Substitutions in a nanobody designed against a fungal thioesterase-like protein

The target was a fluoroacetyl-CoA-specific thioesterase-like domain-containing protein from Mycosphaerellales, possibly just one domain of it. The site spanned helices, strands and loops, mixing charged and hydrophobic side chains.

Target sequence: MAGGQLKDGTTLTSHFKVLESDLASVVSPDPTDVHARVLATPRVIAFMEMVSARMLVPHLAPGQLSVGVKVDDMTHSAATQVGKEVSVTATFLRKEGKKFLFDVVAADGAGEIGKARHERAIVDEERLMSGARKRAAGGSKI

Starting nanobody: QVQLVETGGGLVQPGGSLRLSCTASGFISSNDYMTWYRQAPGKQRELVAVIYGDNGETNYTDSVRGRFTISRDNTKNMVYLQMNSLKPEDTAVYYCNVGNSASWGQGTQVTVSS

Structure prediction before any mutation:
């Protein structure tokens, strides 16, 4: 990925091996949720966010980071066993104001396992933390 | 705040090799990716390579792909850039960064000249 301007339609694919820490039984704190040893939906979402964020890394100025704003239309349509590989491909659709919009697709060796629409914003880390402190102290309004 | 020290630069002939090192100390953000940038005279600082801490995946700007290799040693908070088949257009000051910190080191000069 070059450090130039991010073009509409740019894609990035990353690969993730399903670890024990990614399983539904481990992600849920409820000890009665002891079932299949398969990749948890929240971890699919996490992988989708990670790949989208990685696409933005070359475009960050010093002190900036990207944050997730929205995940829409998320589906997780197939189970993937521990030890298998998941590939996640993010496609940058366009920038709308301060938001970067992505289509994100996850697949394993047998095919597609999920998809979502994802939005991220680039923010200054110091401003983000200052805003969080202010909200905790008194809240902000529109 | 993070403190960055780059070393390993020097003068080399075209086709030569150098290995850059970067020591990072201080607070490192939770994202924990590490990068190399470079800045040639009169040009903007550009990304050269990135390595992600969670899965070790790497990426490179097109002009160095296949010639440069980024690597890291998490036990020492070090990142390296192995530069092979160097060309005059690789001449620049090279900088590392961690998590896109606002702080930069002094960099290390790489000069590729016959």
């Amino acid at each position: 990925m070059a450090g130039g301007q991010l073009k509409d339609g740019t894609t990035l694919t990353s690969h993730f091996k399903v670890l024990e820490s990614d399983l539904a039984s481990v992600v849920s704190p409820d000890p009665t949720d002891v079932h299949a040893r398969v990749l948890a939906t929240p971890r699919v979402i996490a992988f989708m966010e990670m790949v989208s964020a990685r696409m933005l890394v070359p475009h960050l100025a010093p002190g900036q980071l990207s944050v997730g704003v929205k995940v829409d239309d998320m589906t997780h349509s197939a189970a993937t066993q521990v030890g298998k590989e998941v590939s996640v491909t993010a496609t940058f659709l366009r920038k709308e104001g301060k938001k970067f919009l992505f289509d994100v697709v996850a697949a394993d060796g047998a095919g597609e396992i999920g998809k979502a629409r994802h939005e991220r914003a680039i923010v200054d880390e110091e401003r983000l933390m200052s805003g969080a402190r202010k909200r905790a102290a008194g809240g902000s309004k529109i | 705040q993070v403190q960055l020290v780059e070393t390993g630069g020097g003068l080399v002939q075209p086709g030569g090799s150098l290995r850059l090192s970067c020591t990072a100390s201080g607070f490192i953000s939770s994202n924990d990716y590490m990068t190399w940038y470079r800045q040639a005279p009169g040009k903007q600082r550009e990304l050269v390579a990135v390595i992600y801490g969670d899965n070790g995946e790497t990426n490179y700007t097109d002009s160095v792909r296949g010639r440069f290799t980024i690597s890291r040693d998490n036990t020492k908070n070090m990142v390296y850039l192995q530069m092979n088949s160097l060309k005059p257009e690789d001449t620049a000051v090279y900088y590392c960064n961690v998590g896109n910190s606002a702080s930069w080191g002094q960099g290390t000069q790489v000069t590729v000249s016959s």

Numbering runs sequentially along each chain, without an antibody scheme. All structures and effects on binding were computed rather than measured. Each variant was compared with the parent sequence, meaning the best design up to that point.

The first variant changed tyrosine 52 to aspartate in CDR2 and asparagine 100 to serine in CDR3. The tyrosine had packed against target Arg54, while the asparagine hydrogen-bonded to the backbone of target Ala61, Gly63 and Gln64. The calculation disfavored the pair, and it was dropped. No reliable pose emerged; losing the ring or shortening the hydrogen-bonding side chain could each have been responsible.

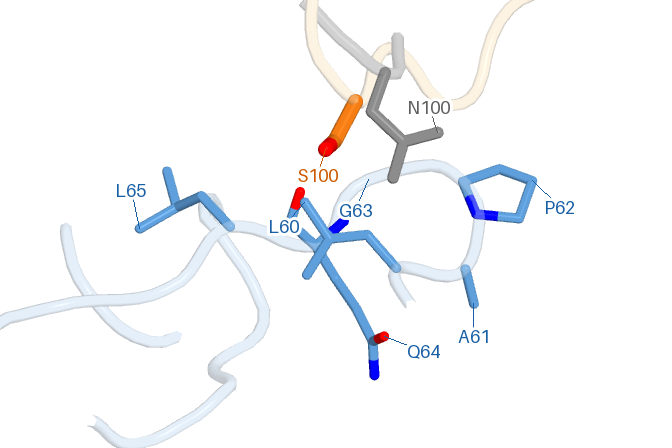
Asparagine 100 (old, gray) to serine (new, orange), overlaid on the parent pose beside target residues Leu60 to Leu65 (blue). Dashes in these pictures mark polar contacts in a single prediction; the text follows the consensus of the predictions, so the two can differ.

Next came glutamate 57 to aspartate and asparagine 59 to isoleucine, both in CDR2. The glutamate had hydrogen-bonded to target Ser14 and the His15 backbone; the asparagine had no stable partner. This variant was predicted to be beneficial and became the parent. Asp57 kept a bond to Ser14 and formed a salt bridge with target Arg54, against which Ile59 packed, while binder Asn55 also bonded to Ser14. Fuller engagement of the arginine probably helped.

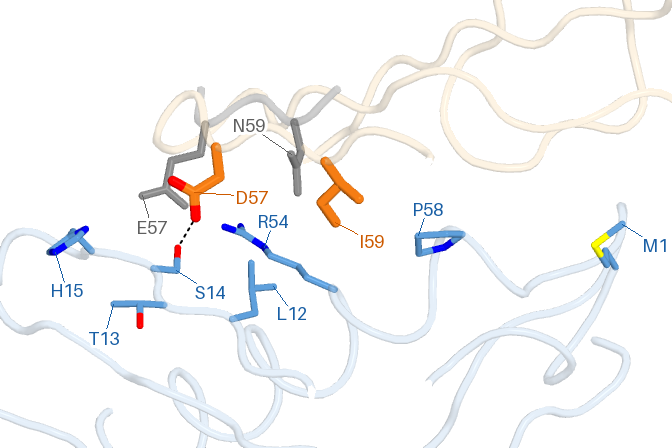
Glutamate 57 to aspartate and asparagine 59 to isoleucine, with target Ser14, His15, Arg54 and Pro58.

Tyrosine 52 to histidine was then combined with aspartate 54 to glutamine. Both old residues had engaged target Arg54, by packing and a salt bridge respectively. The variant was strongly disfavored by the calculation and discarded. It could not be placed confidently, perhaps because a smaller ring and a neutral amide weakened two holds on the arginine together.

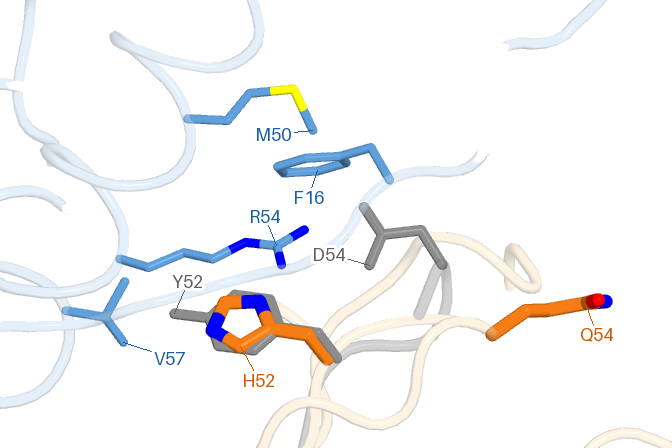
Tyrosine 52 to histidine and aspartate 54 to glutamine, overlaid on the parent pose near target Met50, Arg54 and Val57.

Aspartate 54 to serine and aspartate 57 to glycine replaced both acids paired with target Arg54, the latter also bonded to target Ser14. The predicted effect was highly deleterious, so the parent stayed. No convincing complex formed, plausibly because such small residues offered little packing in place of the salt bridges.

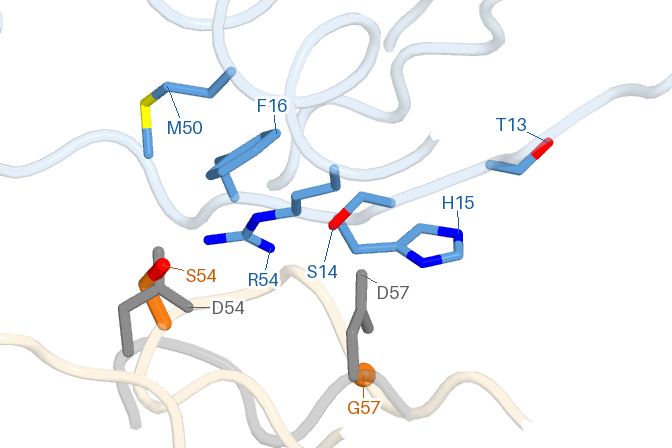
Aspartate 54 to serine and aspartate 57 to glycine, overlaid on the parent pose near target Ser14 and Arg54.

The following variant changed tyrosine 52 to phenylalanine, where the ring lay against target Arg54, and alanine 102 to lysine, a CDR3 position without steady contacts. The calculation favored it, and both substitutions were kept. Phe52 packed on target Arg54 and Val57, although Ile59 left the arginine. Lys102 lay along target Pro62 and Gly63 and paired with Glu126. The tyrosine hydroxyl appeared dispensable, and lysine seemed suited to supplying both nonpolar surface and a complementary charge.

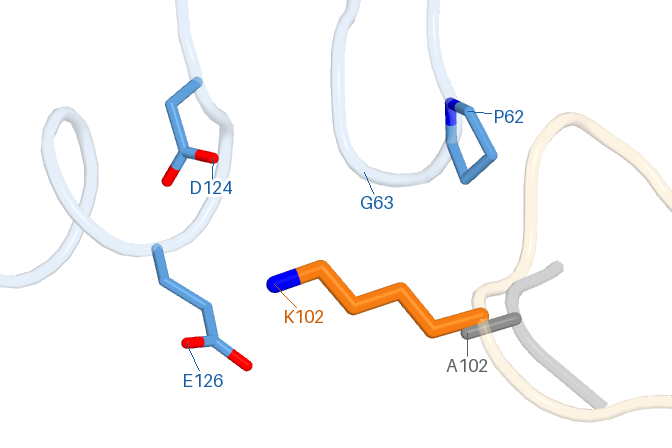
Alanine 102 to lysine, with target Pro62, Gly63, Asp124 and Glu126.

Tyrosine 33 to tryptophan, in CDR1, accompanied asparagine 55 to serine. The tyrosine had rested on target Val57, and the asparagine by now bonded to target Arg54 and the His15 backbone. Predicted to be severely deleterious, the pair was set aside. The pose became uncertain; added bulk or lost hydrogen bonds might have been the cause.

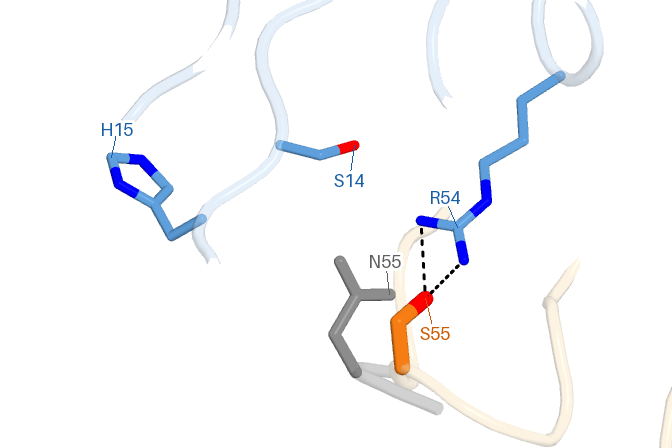
Asparagine 55 to serine, with target Ser14, His15 and Arg54.

Aspartate 54 to phenylalanine and asparagine 55 to aspartate replaced a salt bridge to target Arg54 and hydrogen bonds to that arginine and His15. This combination was favored by the calculation and carried forward. Asp55 took over the salt bridge, while Phe54 packed against target Phe16 and Met50. Moving the charge along by one residue apparently preserved the pairing while letting a ring cover a hydrophobic patch.

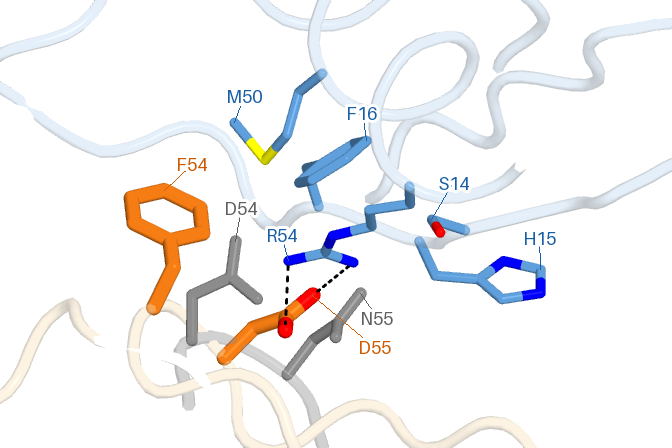
Aspartate 54 to phenylalanine and asparagine 55 to aspartate, with target Phe16, Met50 and Arg54.

Tyrosine 33 to phenylalanine was tested with asparagine 100 to tyrosine. Tyr33 had packed on target Val57; Asn100 had made its backbone bonds and touched target Leu60 and Pro62. The calculation strongly disfavored the variant, which was not retained. Without a dependable pose, the missing hydroxyl and the new CDR3 ring were both suspects.

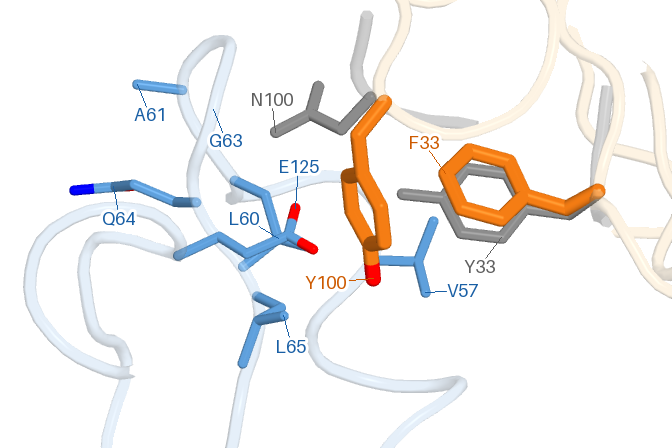
Tyrosine 33 to phenylalanine and asparagine 100 to tyrosine, overlaid on the parent pose near target Val57, Gly63 and Leu65.

Another variant changed phenylalanine 54 to aspartate and lysine 102 to arginine. The ring had covered target Phe16 and Met50, and the lysine target Pro62 and Gly63. It was predicted to be deleterious, and the parent stood. Arg102 preserved its packing and paired with target Asp124, but Asp54 found no steady partner, making the uncovered hydrophobic patch the likelier cost.

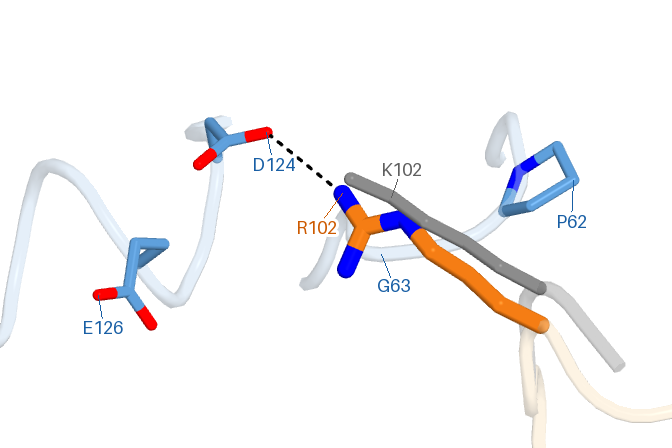
Lysine 102 to arginine, with target Pro62, Gly63, Asp124 and Glu126.

Phenylalanine 52 to isoleucine and isoleucine 59 to serine altered residues packed on target Arg54 and Val57, and on target Pro58, respectively. The prediction was strongly deleterious, and neither was adopted. No trustworthy pose remained, suggesting that this surface needed the flat ring, the nonpolar side chain at 59, or both.

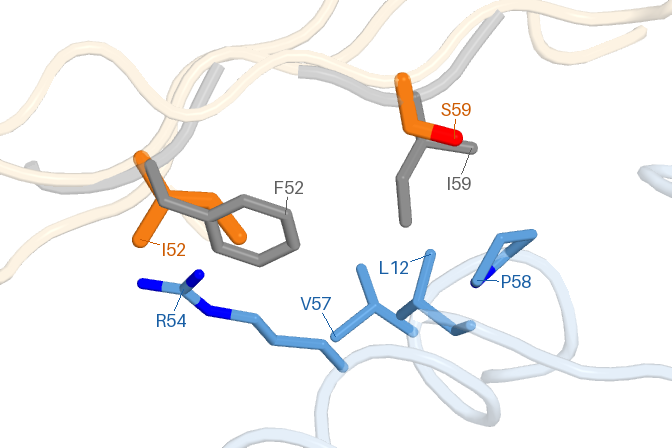
Phenylalanine 52 to isoleucine and isoleucine 59 to serine, overlaid on the parent pose near target Arg54, Val57 and Pro58.

Tyrosine 33 to tryptophan was next paired with aspartate 55 to threonine, replacing the ring on target Val57 and an acid paired with target Arg54. The calculation disfavored this variant, leaving the parent unchanged. Trp33 reached target Val57 and Leu60, so the larger ring could fit, though Asn100 lost its Leu60 contact and Ala61 bond while gaining others. Thr55 packed on target Phe16 and Arg54 and hydrogen-bonded to the arginine, perhaps a poor exchange for a salt bridge.

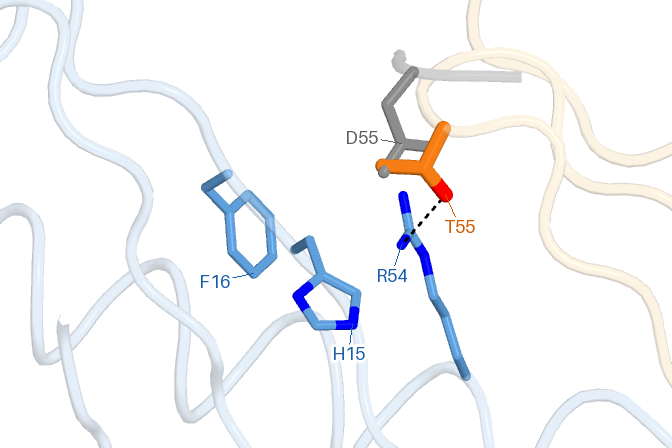
Aspartate 55 to threonine, with target His15, Phe16 and Arg54.

Valine 50 to leucine, in CDR2, came with asparagine 100 to leucine. The valine had touched target Val57, and the asparagine had bonded to the target backbone around Gly63. The pair was predicted to be highly deleterious and was dropped. It gave no confident complex, possibly through crowding at 50 or because leucine lacks side-chain hydrogen bonds.

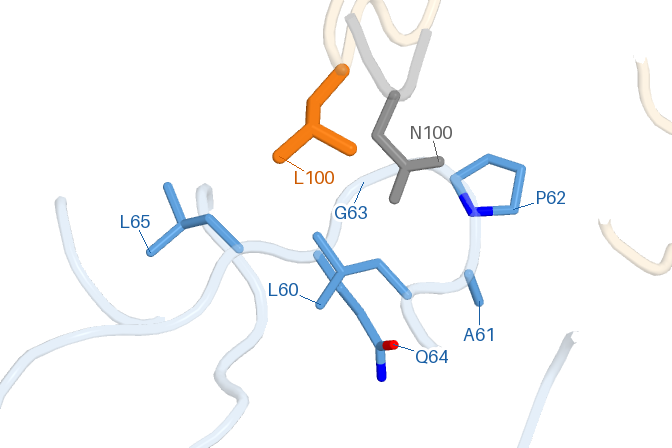
Asparagine 100 to leucine, with target residues Leu60 to Leu65.

The same contacts were at stake with valine 50 to phenylalanine and asparagine 100 to aspartate. This variant was heavily disfavored by the calculation and also discarded. Its placement was unreliable. Aspartate cannot donate hydrogen bonds as an amide does, but enlarging position 50 was common to both variants and might alone have explained them.

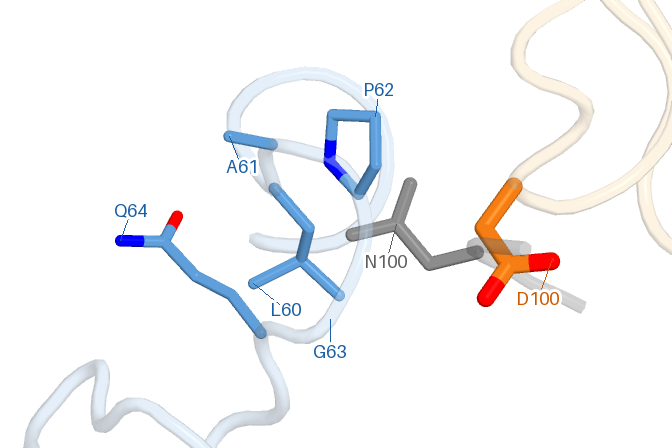
Asparagine 100 to aspartate, with target residues Leu60 to Gln64.

Phenylalanine 52 to proline and lysine 102 to alanine replaced side chains lying on target Arg54 and Val57, and on target Pro62 and Gly63. The predicted effect was severely deleterious, so the parent remained. No credible pose was found. Since earlier designs had docked with Ala102, proline was the likelier cause, removing the ring and perhaps distorting CDR2.

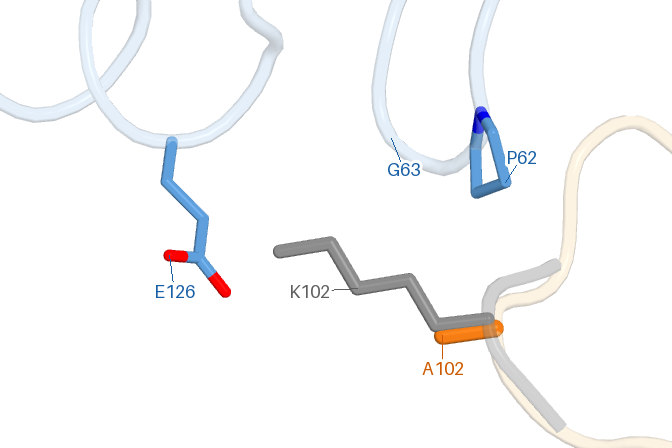
Lysine 102 to alanine, overlaid on the parent pose near target Pro62, Gly63 and Glu126.

Phenylalanine 54 to tyrosine was combined with aspartate 57 to phenylalanine. The former had covered target Phe16 and Met50; the latter had bonded to target Ser14 and Arg54. Predicted to be beneficial, this variant became the parent. Tyr54 kept the same partners, and Phe57 packed on target Leu12 and Arg54. With Asp55 still available to pair with the arginine, a ring may have been more useful than a second acid.

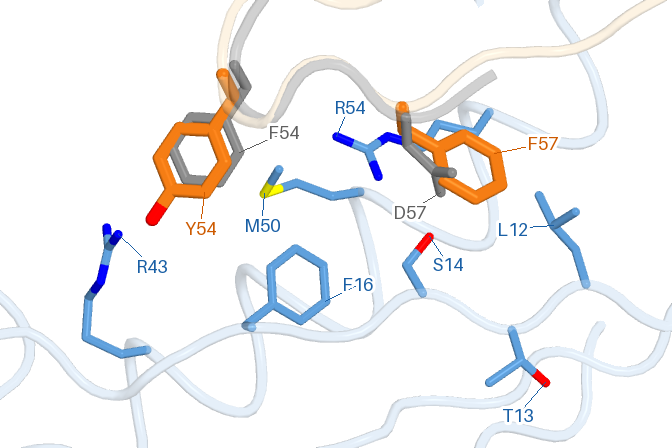
Phenylalanine 54 to tyrosine and aspartate 57 to phenylalanine, with target Leu12, Phe16, Met50 and Arg54.

Asparagine 100 to tyrosine was then tried with serine 101 to asparagine. Asn100 had bonded to the backbone of target Ala61, Gly63 and Gln64, while Ser101 only grazed Pro62 and Gly63. The calculation favored the pair, and it was carried forward. Tyr100 retained the main-chain bond to Gly63 and packed on target Gly63, Leu65 and Glu125, whereas Asn101 made no lasting contact. The ring probably supplied the gain. That cast suspicion on Phe33 in the earlier Tyr100 variant, although the surrounding sequence also differed.

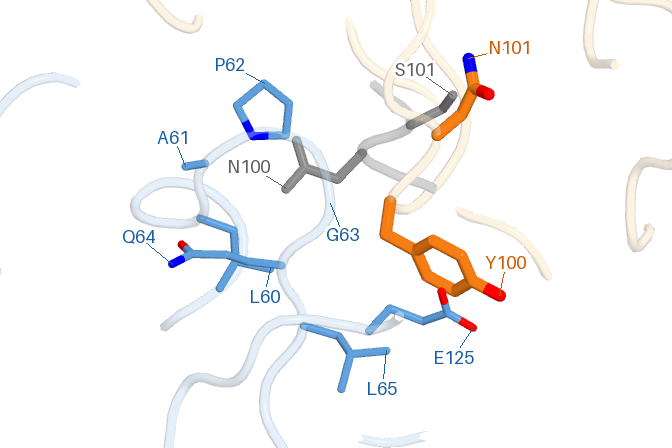
Asparagine 100 to tyrosine and serine 101 to asparagine, with target Gly63, Leu65 and Glu125.

Aspartate 55 to arginine and isoleucine 59 to valine changed the residues paired with target Arg54 and packed on target Pro58. The variant was strongly disfavored by the calculation and not kept. Arg55 reached target Phe16, Leu19 and Phe47, bonded to the Lys17 backbone and paired with Asp22. However, the Arg54 salt bridge was gone, Tyr54 lost Phe16, and Val59 scarcely reached Pro58. The new contacts apparently could not offset these losses and a positive charge beside the target's arginine.

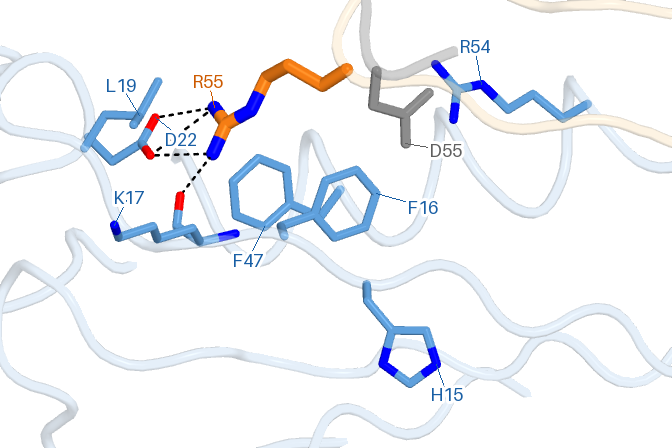
Aspartate 55 to arginine, with target Phe16, Leu19, Asp22, Phe47 and Arg54.

The best design overall was therefore the variant that introduced Tyr100 and Asn101. Its modelled interface was confident, and the calculation strongly favored it over the start.

Final nanobody: QVQLVETGGGLVQPGGSLRLSCTASGFISSNDYMTWYRQAPGKQRELVAVIFGYDGFTIYTDSVRGRFTISRDNTKNMVYLQMNSLKPEDTAVYYCNVGYNKSWGQGTQVTVSS

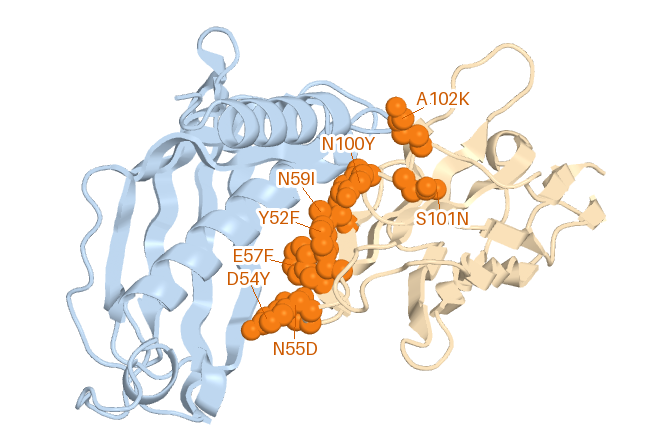
The final complex, with the target pale blue, the nanobody pale orange and side chains differing from the start as orange spheres.

For this target, the predictions favored surrounding its Arg54 with an acid at binder position 55 and aromatic rings at 52 and 57, plus a ring at 54 over target Phe16 and Met50. Binder Tyr33, Val50 and Phe52 covered target Val57, while Leu47 and Ile59 covered Pro58. In CDR3, they favored tyrosine at 100, with its backbone bonded to target Gly63, and a long basic side chain at 102 near Glu126. They argued against losing the phenyl ring at 52, replacing Tyr33, enlarging 50, shrinking 59 or reversing the charge at 55. Because substitutions always came in pairs, each single-position preference remains an inference.